Client: How does a binder hold a site where a small greasy patch, made of valine, alanine and isoleucine, is ringed by lysines and glutamates? It has to cover the patch and suit both kinds of charge. The target is bacterial 3-dehydroquinate dehydratase: MRIRIINGPNLNKLGTREPQIYGNLSYEELKKNLVAYGIEHEVQIEVLQSNHEGQLIDWLQQTDAFDKLIINPAAYSHTSVAVLDALYNLKCPKIEVHISNVHNRESFRSKLITTKGVDGVIAGLGTDGYFSAVDYLIKK

The starting design is an 80-residue minibinder: SYSAQEMEFLEEALPFMDREVGGKGELARRVLSGEDEDDEDAEEGIALAEAFARQGNADATVLTAHLRAERRQRRRRAAQ

In silico complex, binder last:
């Protein structure tokens, strides 16, 4: 079993700003912790990040039907029909994750376009949300 | 069989353990290749990696996961 974790814009800066929202864990530490979690649970976890919408779409198109997906589209969750359409075409189980509680911030962050293309959403649990999504997908 | 990303992180974690705990990273490598069956040294290596992982060290977390995976595989082979 492979779980792909695809992260959108600016998530590579995790741990360098806004610790009240995102905590102090660096993106590199998050990646290592997630990959290690996969090893512990006998699942392969691949962690990817891009600031580029097209790269996110290319990775989604390359995701196998037997994979499972965790996606944090970051800002593209509010704006990108292109990411949404790529999610529609992907037939594997899909969970969207947000580190912050998007409903407890600016009003424009409450509109999540991409969530219509996924099977569930986990938000506001910090980086623990990634691990909760993994736990759910292992059972599927 | 590990992915390239899993191998990259494991390769980064082994030198940390060698530096901090004197050769336990080399023991982990020998266990991985099947060159060593000394369970006591493997358990000591796991316990030391776990101590650093509890302190939040991500390289130790990767190594801990790996050493536990090797222990599980050895136990499964012994049960066959």
């Amino acid at each position: 079993m492979r779980i792909r974790i695809i992260n959108g814009p600016n998530l590579n800066k995790l741990g360098t700003r806004e610790p009240q929202i995102y905590g102090n864990l660096s993106y590199e530490e998050l990646k290592k912790n997630l990959v290690a979690y996969g090893i512990e649970h006998e699942v392969q976890i691949e962690v990817l990040q891009s600031n580029h919408e097209g790269q996110l779409i290319d990775w989604l198109q390359q995701t196998d039907a037997f994979d499972k997906l965790i996606i944090n589209p970051a800002a593209y969750s509010h704006t990108s029909v292109a990411v949404l359409d790529a999610l529609y075409n992907l037939k594997c189980p899909k969970i969207e994750v947000h580190i912050s509680n998007v409903h407890n911030r600016e009003s424009f962050r409450s509109k999540l376009i991409t969530t219509k293309g996924v099977d569930g959403v986990i938000a506001g649990l910090g980086t623990d949300g990634y691990f909760s999504a993994v736990d759910y997908l292992i059972k599927k | 069989s590990y992915s390239a990303q899993e191998m990259e992180f494991l390769e980064e974690a082994l030198p940390f353990m060698d530096r901090e705990v004197g050769g336990k990273g080399e023991l982990a490598r020998r266990v991985l290749s099947g060159e060593d069956e000394d369970d006591e040294d493997a358990e000591e290596g796991i316990a030391l990696a776990e101590a650093f992982a509890r302190q939040g060290n991500a390289d130790a977390t990767v190594l801990t996961a790996h050493l536990r995976a090797e222990r599980r595989q050895r136990r499964r082979r012994a049960a066959q």

Consultant: Every structure and outcome here is computed by structure prediction, not measured in an assay. The site is a target helix and its neighbouring strand. From the binder's first helix, Glu6 and Phe9 cover target Val35, while Gln5 touches it and hydrogen-bonds to the backbone of target Val47. From the fourth helix, binder Ala65 sits against target Ala36 and Ile39. Around the rim, binder Glu12 and Asp59 pair with target Lys32, and binder Arg68, Arg72 and Arg76 meet target Glu40 and Glu42. This design is the first baseline.

Client: Would you keep or drop a binder carrying D18E+D36N+E40D?

Consultant: Drop it; predicted binding suffers. None of these binder positions steadily touches the target, before or after. Binder Ser3 loses target Gln44 and binder Gln5 loses its packing on Val35, so the effect may be indirect.

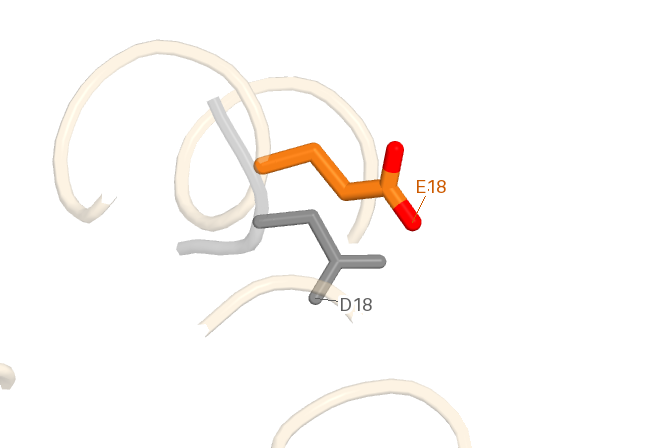
D18E, with no target residue near enough to draw; in close-ups, old side chains are gray, new ones orange and target residues blue. Only one of the repeated predictions is pictured each time, with dashes for its possible hydrogen bonds; the text counts only contacts that most of the models share.

Client: What does Q5W+F9L+T61S do to affinity?

Consultant: It lowers predicted affinity sharply. Binder Trp5 spreads over target Val35, Ile45 and Glu46, and its backbone partner becomes Ile45 instead of Val47. The smaller Leu9 keeps target Lys32 and Val35 but loses Lys31, while Ser61, like threonine, only grazes the target. Binder Ser3 and Glu6 also lose packing, suggesting that the first helix sits less well.

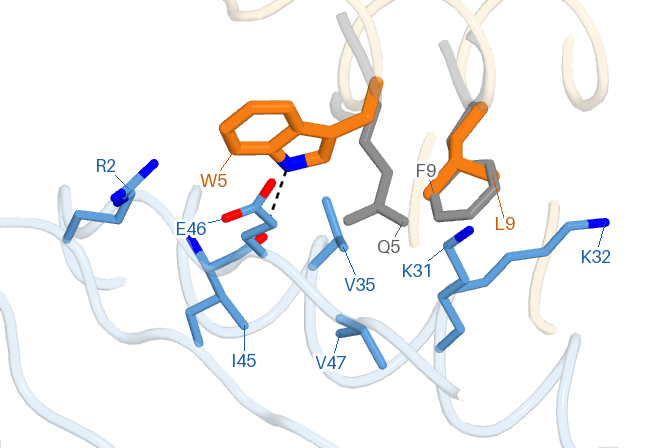
Q5W and F9L with target Lys31, Lys32, Val35, Ile45, Glu46 and Val47.

Client: What consequence does E6R+A58G have?

Consultant: Predicted binding becomes much weaker, with no reliable placement of the binder. In the baseline, Glu6 lies on target Val35 and Ile39, and Ala58 on target Glu29 and Lys32. Arginine reverses a charge, and glycine removes a methyl group and can loosen a helix; either could matter.

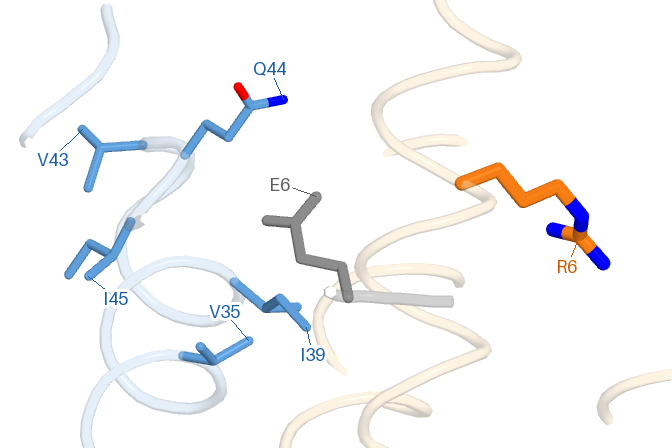
E6R laid onto the baseline pose, near target Val35, Ile39 and Ile45.

Client: Would A13G+E20K+D36N strengthen the grip?

Consultant: No, the modelled grip weakens greatly. These positions have no steady target contacts in either design. Binder Val62 gains target Val35, but binder Ser3, Gln5 and Ala58 lose packing. Glycine may destabilize the first helix, though the contacts don't establish a cause.

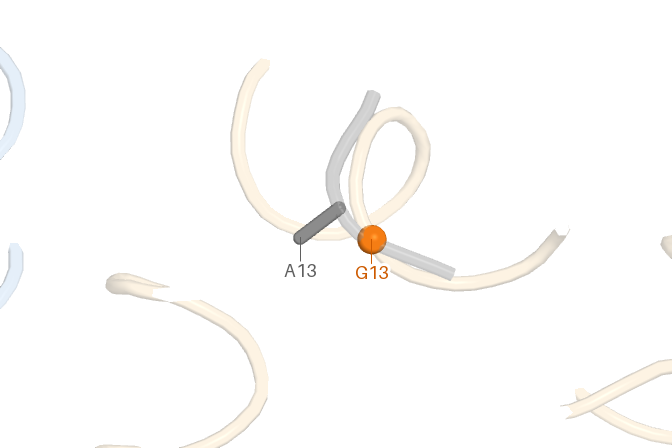
A13G, with no target residue near enough to draw.

Client: Keep or drop E12D+R72A?

Consultant: Drop it; predicted binding suffers badly, and the pose becomes uncertain. Aspartate has less reach toward target Lys32 than binder Glu12. Alanine cannot reproduce Arg72's salt bridges to target Glu40 and Glu42, or its hydrogen bond to the Ile39 backbone. Both charged edges probably lose support.

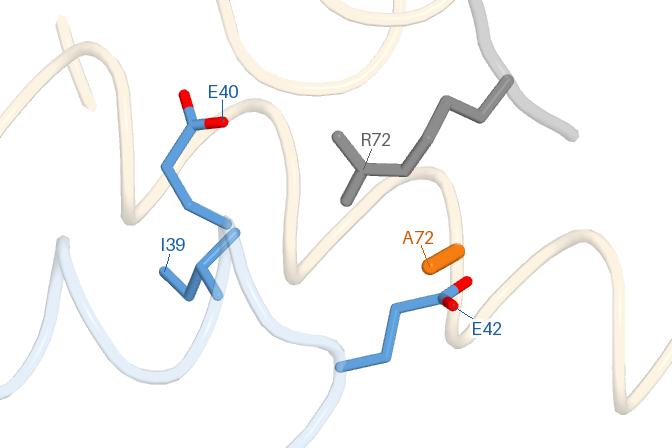
R72A laid onto the baseline pose, with target Ile39, Glu40 and Glu42.

Client: How does Q5L+F9Q+Q73R affect affinity?

Consultant: Computed affinity falls steeply, and no dependable complex emerges. Leucine lacks Gln5's hydrogen-bonding amide, and glutamine replaces the ring that covers target Val35 and the carbon chains of Lys31 and Lys32. Binder Gln73 has no steady contact to lose, so the other substitutions are likelier causes.

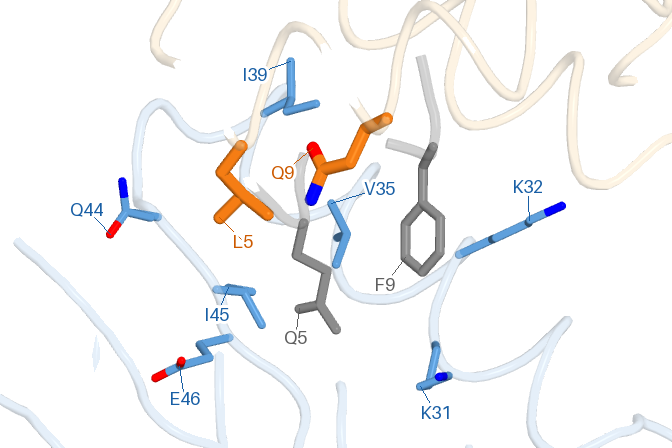
Q5L and F9Q laid onto the baseline pose, near target Lys31, Lys32, Val35 and Ile45.

Client: What follows from Q5F+A65I?

Consultant: Binding is expected to be much weaker, and the binder's position is unresolved. Phenylalanine cannot supply Gln5's side-chain hydrogen bond. Binder Ala65 already fits against target Ala36, Ile39 and Glu40, so a branched isoleucine may crowd that spot.

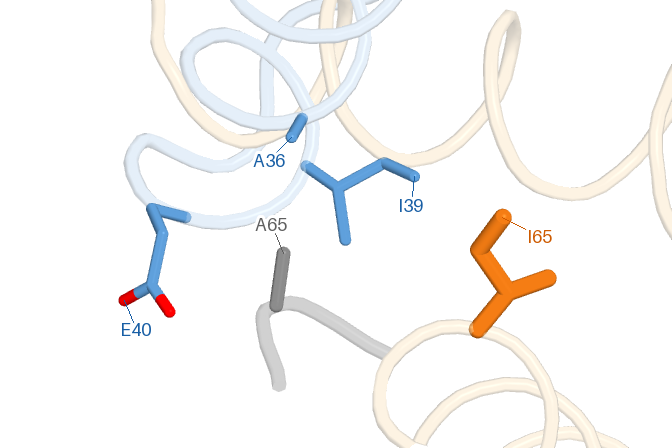
A65I laid onto the baseline pose, with target Ala36, Ile39 and Glu40.

Client: Would E6K+E12L+A58V tighten the hold?

Consultant: No, the predicted hold is far weaker, with no trustworthy pose. The binder loses two acids from a helix facing target lysines, including Glu12, a partner of Lys32. Valine also adds bulk where Ala58 meets target Glu29 and Lys32. These effects can't be separated.

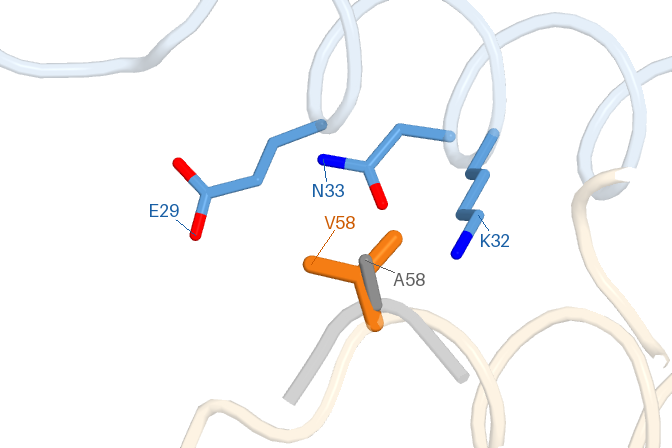
A58V laid onto the baseline pose, with target Glu29, Lys32 and Asn33.

Client: Would you keep Y2E+Q5M+A65Q?

Consultant: Drop it; modelled binding suffers heavily and the docking is uncertain. Binder Tyr2 and Ala65 both rest on target Ile39, and charged or polar replacements plausibly suit that greasy side chain less well. Methionine also gives up the amide of Gln5.

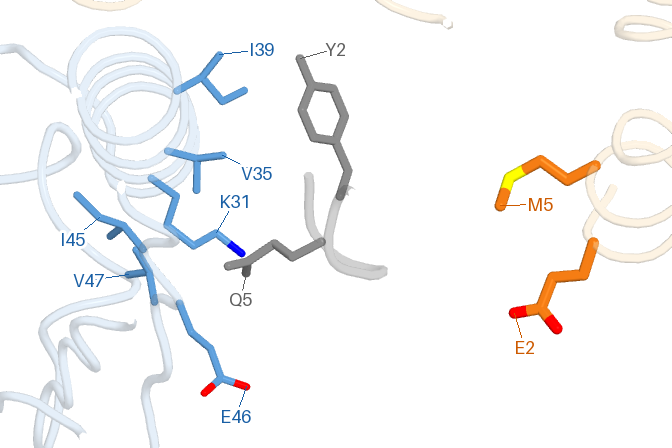
Q5M and Y2E laid onto the baseline pose, near target Val35, Ile39 and Val47.

Client: What does A58S+H66F do to affinity?

Consultant: It raises predicted affinity, and this becomes the baseline. Binder Ser58 keeps the packing on target Glu29 and Lys32 and adds a hydrogen bond to Asn33. Phe66 settles against target Ile39, which histidine only brushes. A nonpolar ring suits isoleucine, but either substitution could contribute.

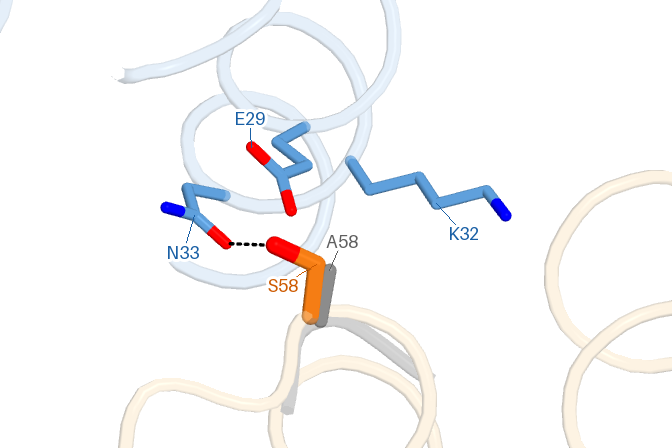
A58S with target Glu29, Lys32 and Asn33.

Client: What is the consequence of A4G+A42L+S58A?

Consultant: Predicted binding becomes stronger, making this the new baseline, with Phe66 carried along. Restoring Ala58 removes the hydrogen bond to target Asn33 but keeps the packing, so that bond appears dispensable. Binder Gly4 and Leu42, like the alanines they replace, make no steady target contact. Binder Tyr2 regains target Ile39, and Arg72 regains its salt bridge to target Glu40. A subtle repositioning is possible, but no single substitution can be credited.

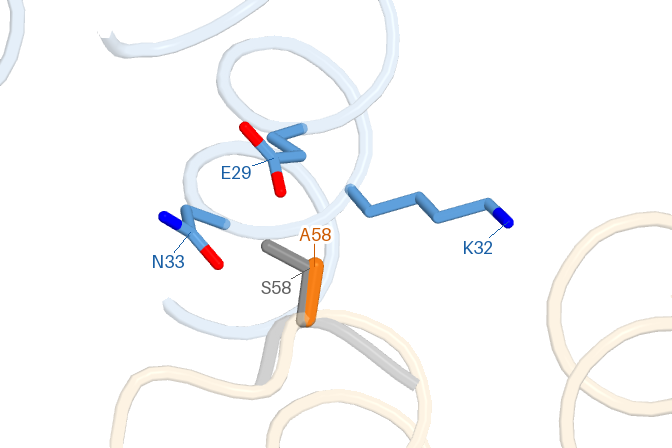
S58A with target Glu29, Lys32 and Asn33.

Client: Would A58R+T61Y strengthen the grip?

Consultant: No, it greatly weakens the computed grip. Binder Tyr61 packs against target Asn33 and Ala36, which threonine hardly reaches. But Arg58 touches target Glu29 without a salt bridge, and both it and binder Val62 lose Lys32. The added bulk may push the helices apart.

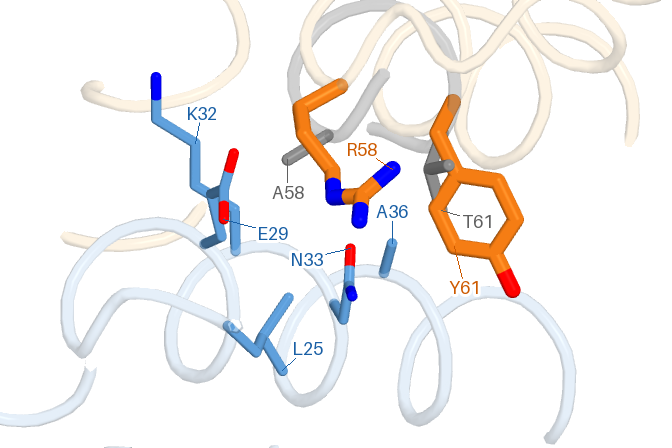
A58R and T61Y with target Glu29, Lys32, Asn33 and Ala36.

Client: Keep or drop S3A+E6Y+E12D?

Consultant: Drop it; expected binding is far worse. Binder Tyr6 retains target Val35 and Ile39 and adds a hydrogen bond to the Ile45 backbone. However, Ala3 loses target Gln44, and Asp12 scarcely reaches target Lys32. The lost salt bridge suggests that length matters there as well as charge.

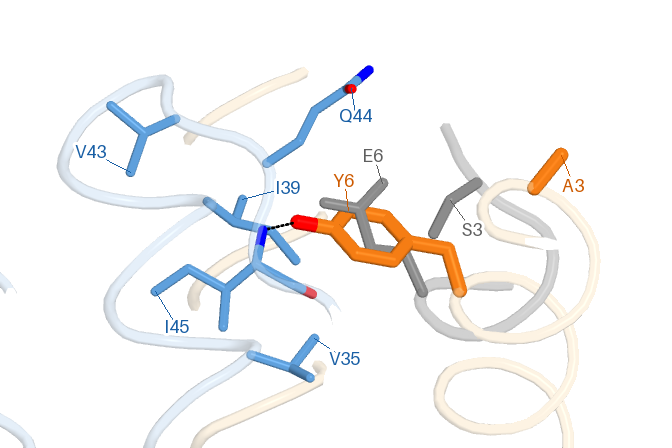
E6Y and S3A with target Val35, Ile39, Gln44 and Ile45.

Client: What happens to affinity with F9W+F66E+R72F?

Consultant: Predicted affinity plunges, leaving no credible pose. Tryptophan enlarges the ring lying on target Lys31, Lys32 and Val35, glutamate puts a charge beside target Ile39, and phenylalanine cannot make Arg72's polar links. Any of these could be responsible.

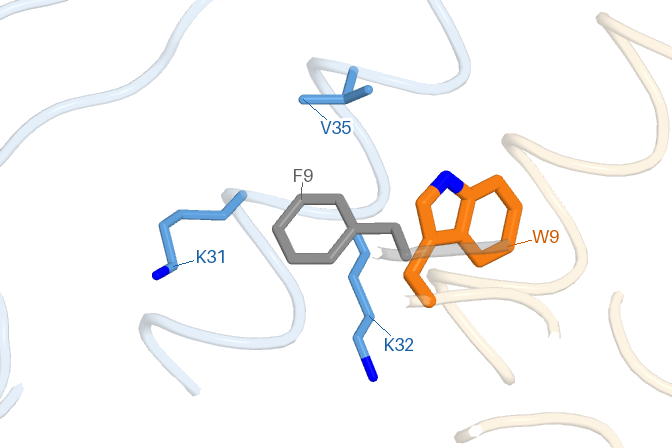
F9W laid onto the baseline pose, with target Lys31, Lys32 and Val35.

Client: What does Q5R+E6A+R76N mean for binding?

Consultant: Modelled binding becomes much weaker, and the binder has no settled position. Arginine changes the length and charge of the side chain bonded to target Val47. Alanine offers less cover for target Val35 and Ile39, and asparagine cannot form Arg76's salt bridge with target Glu42.

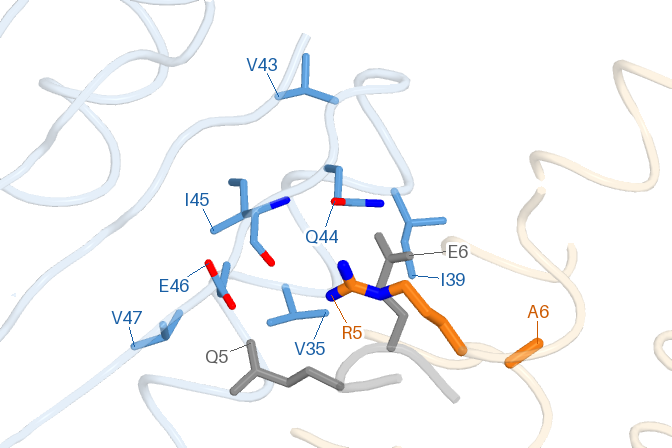
Q5R and E6A laid onto the baseline pose, near target Val35, Ile39 and Val47.

Client: Would E12N+A58D+R72K improve the hold?

Consultant: No, the predicted hold weakens greatly. Binder Asn12 loses target Lys32, and Asp58 keeps its packing but brings a negative charge close to target Glu29. Lys72 pairs with target Glu42 instead of Glu40 and loses the Ile39 backbone bond, which may depend on arginine's broad tip. Extra packing of binder Arg68 on Glu40 doesn't compensate.

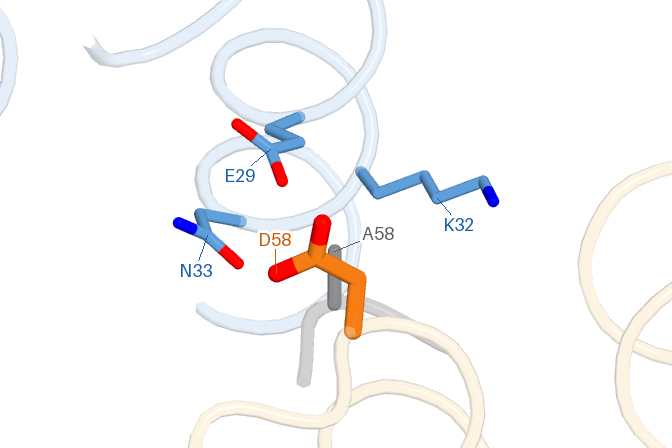
A58D with target Glu29, Lys32 and Asn33.

Client: Would you keep Q5L+R72Y?

Consultant: Drop it; predicted binding suffers. Binder Leu5 packs on target Val35 but gives up the bond to Val47. Tyr72 only skims target Glu42, losing the links to Ile39 and Glu40. The new greasy contact seemingly cannot repay those polar losses.

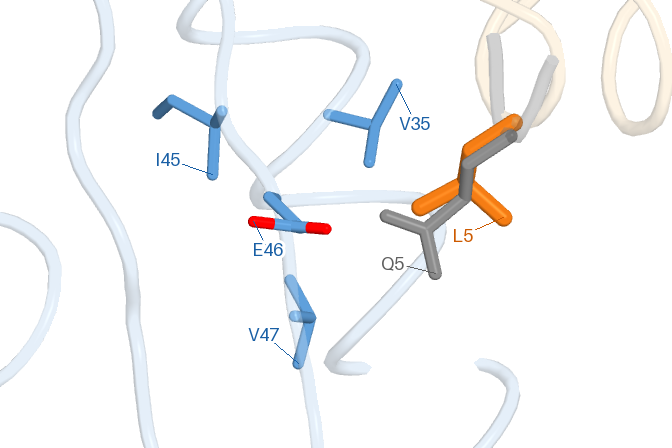
Q5L with target Val35, Ile45, Glu46 and Val47.

Client: Which design comes out best?

Consultant: The baseline from the A4G+A42L+S58A step, which differs from the start by A4G+A42L+H66F. It is predicted to bind far better than the start, with a confidently modelled interface. Its sequence is: SYSGQEMEFLEEALPFMDREVGGKGELARRVLSGEDEDDEDLEEGIALAEAFARQGNADATVLTAFLRAERRQRRRRAAQ

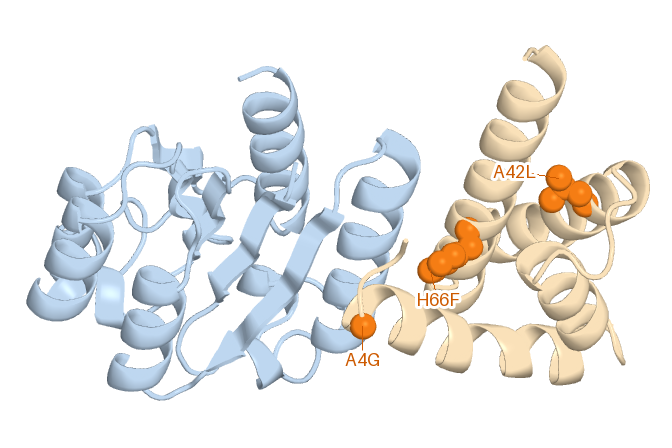
The final complex, with the target pale blue, the binder pale orange and side chains that differ from the start as orange spheres.

Client: So what does this target want from a binder?

Consultant: The predictions favor close cover of target Val35 and Ile39, supplied by binder Tyr2, Phe9, Phe66 and the carbon chain of Glu6. They favor small residues against the target helix: alanine or serine at binder position 58, and alanine at 65. At the rim, they favor binder Glu12 and Asp59 for target Lys32, with Val62 packed alongside, and arginines at 68, 72 and 76 for target Glu40 and Glu42. Binder Gln5 and Arg72 secure opposite ends with hydrogen bonds to the target backbone, and Ser3 rests on target Gln44.

They argue against shortening or neutralizing Glu12, replacing Gln5, Phe9 or Arg72, adding bulk or charge at 58 and 65, and assuming that positions away from the interface are free to change. Since every step combines substitutions, each preference for a single position remains an inference.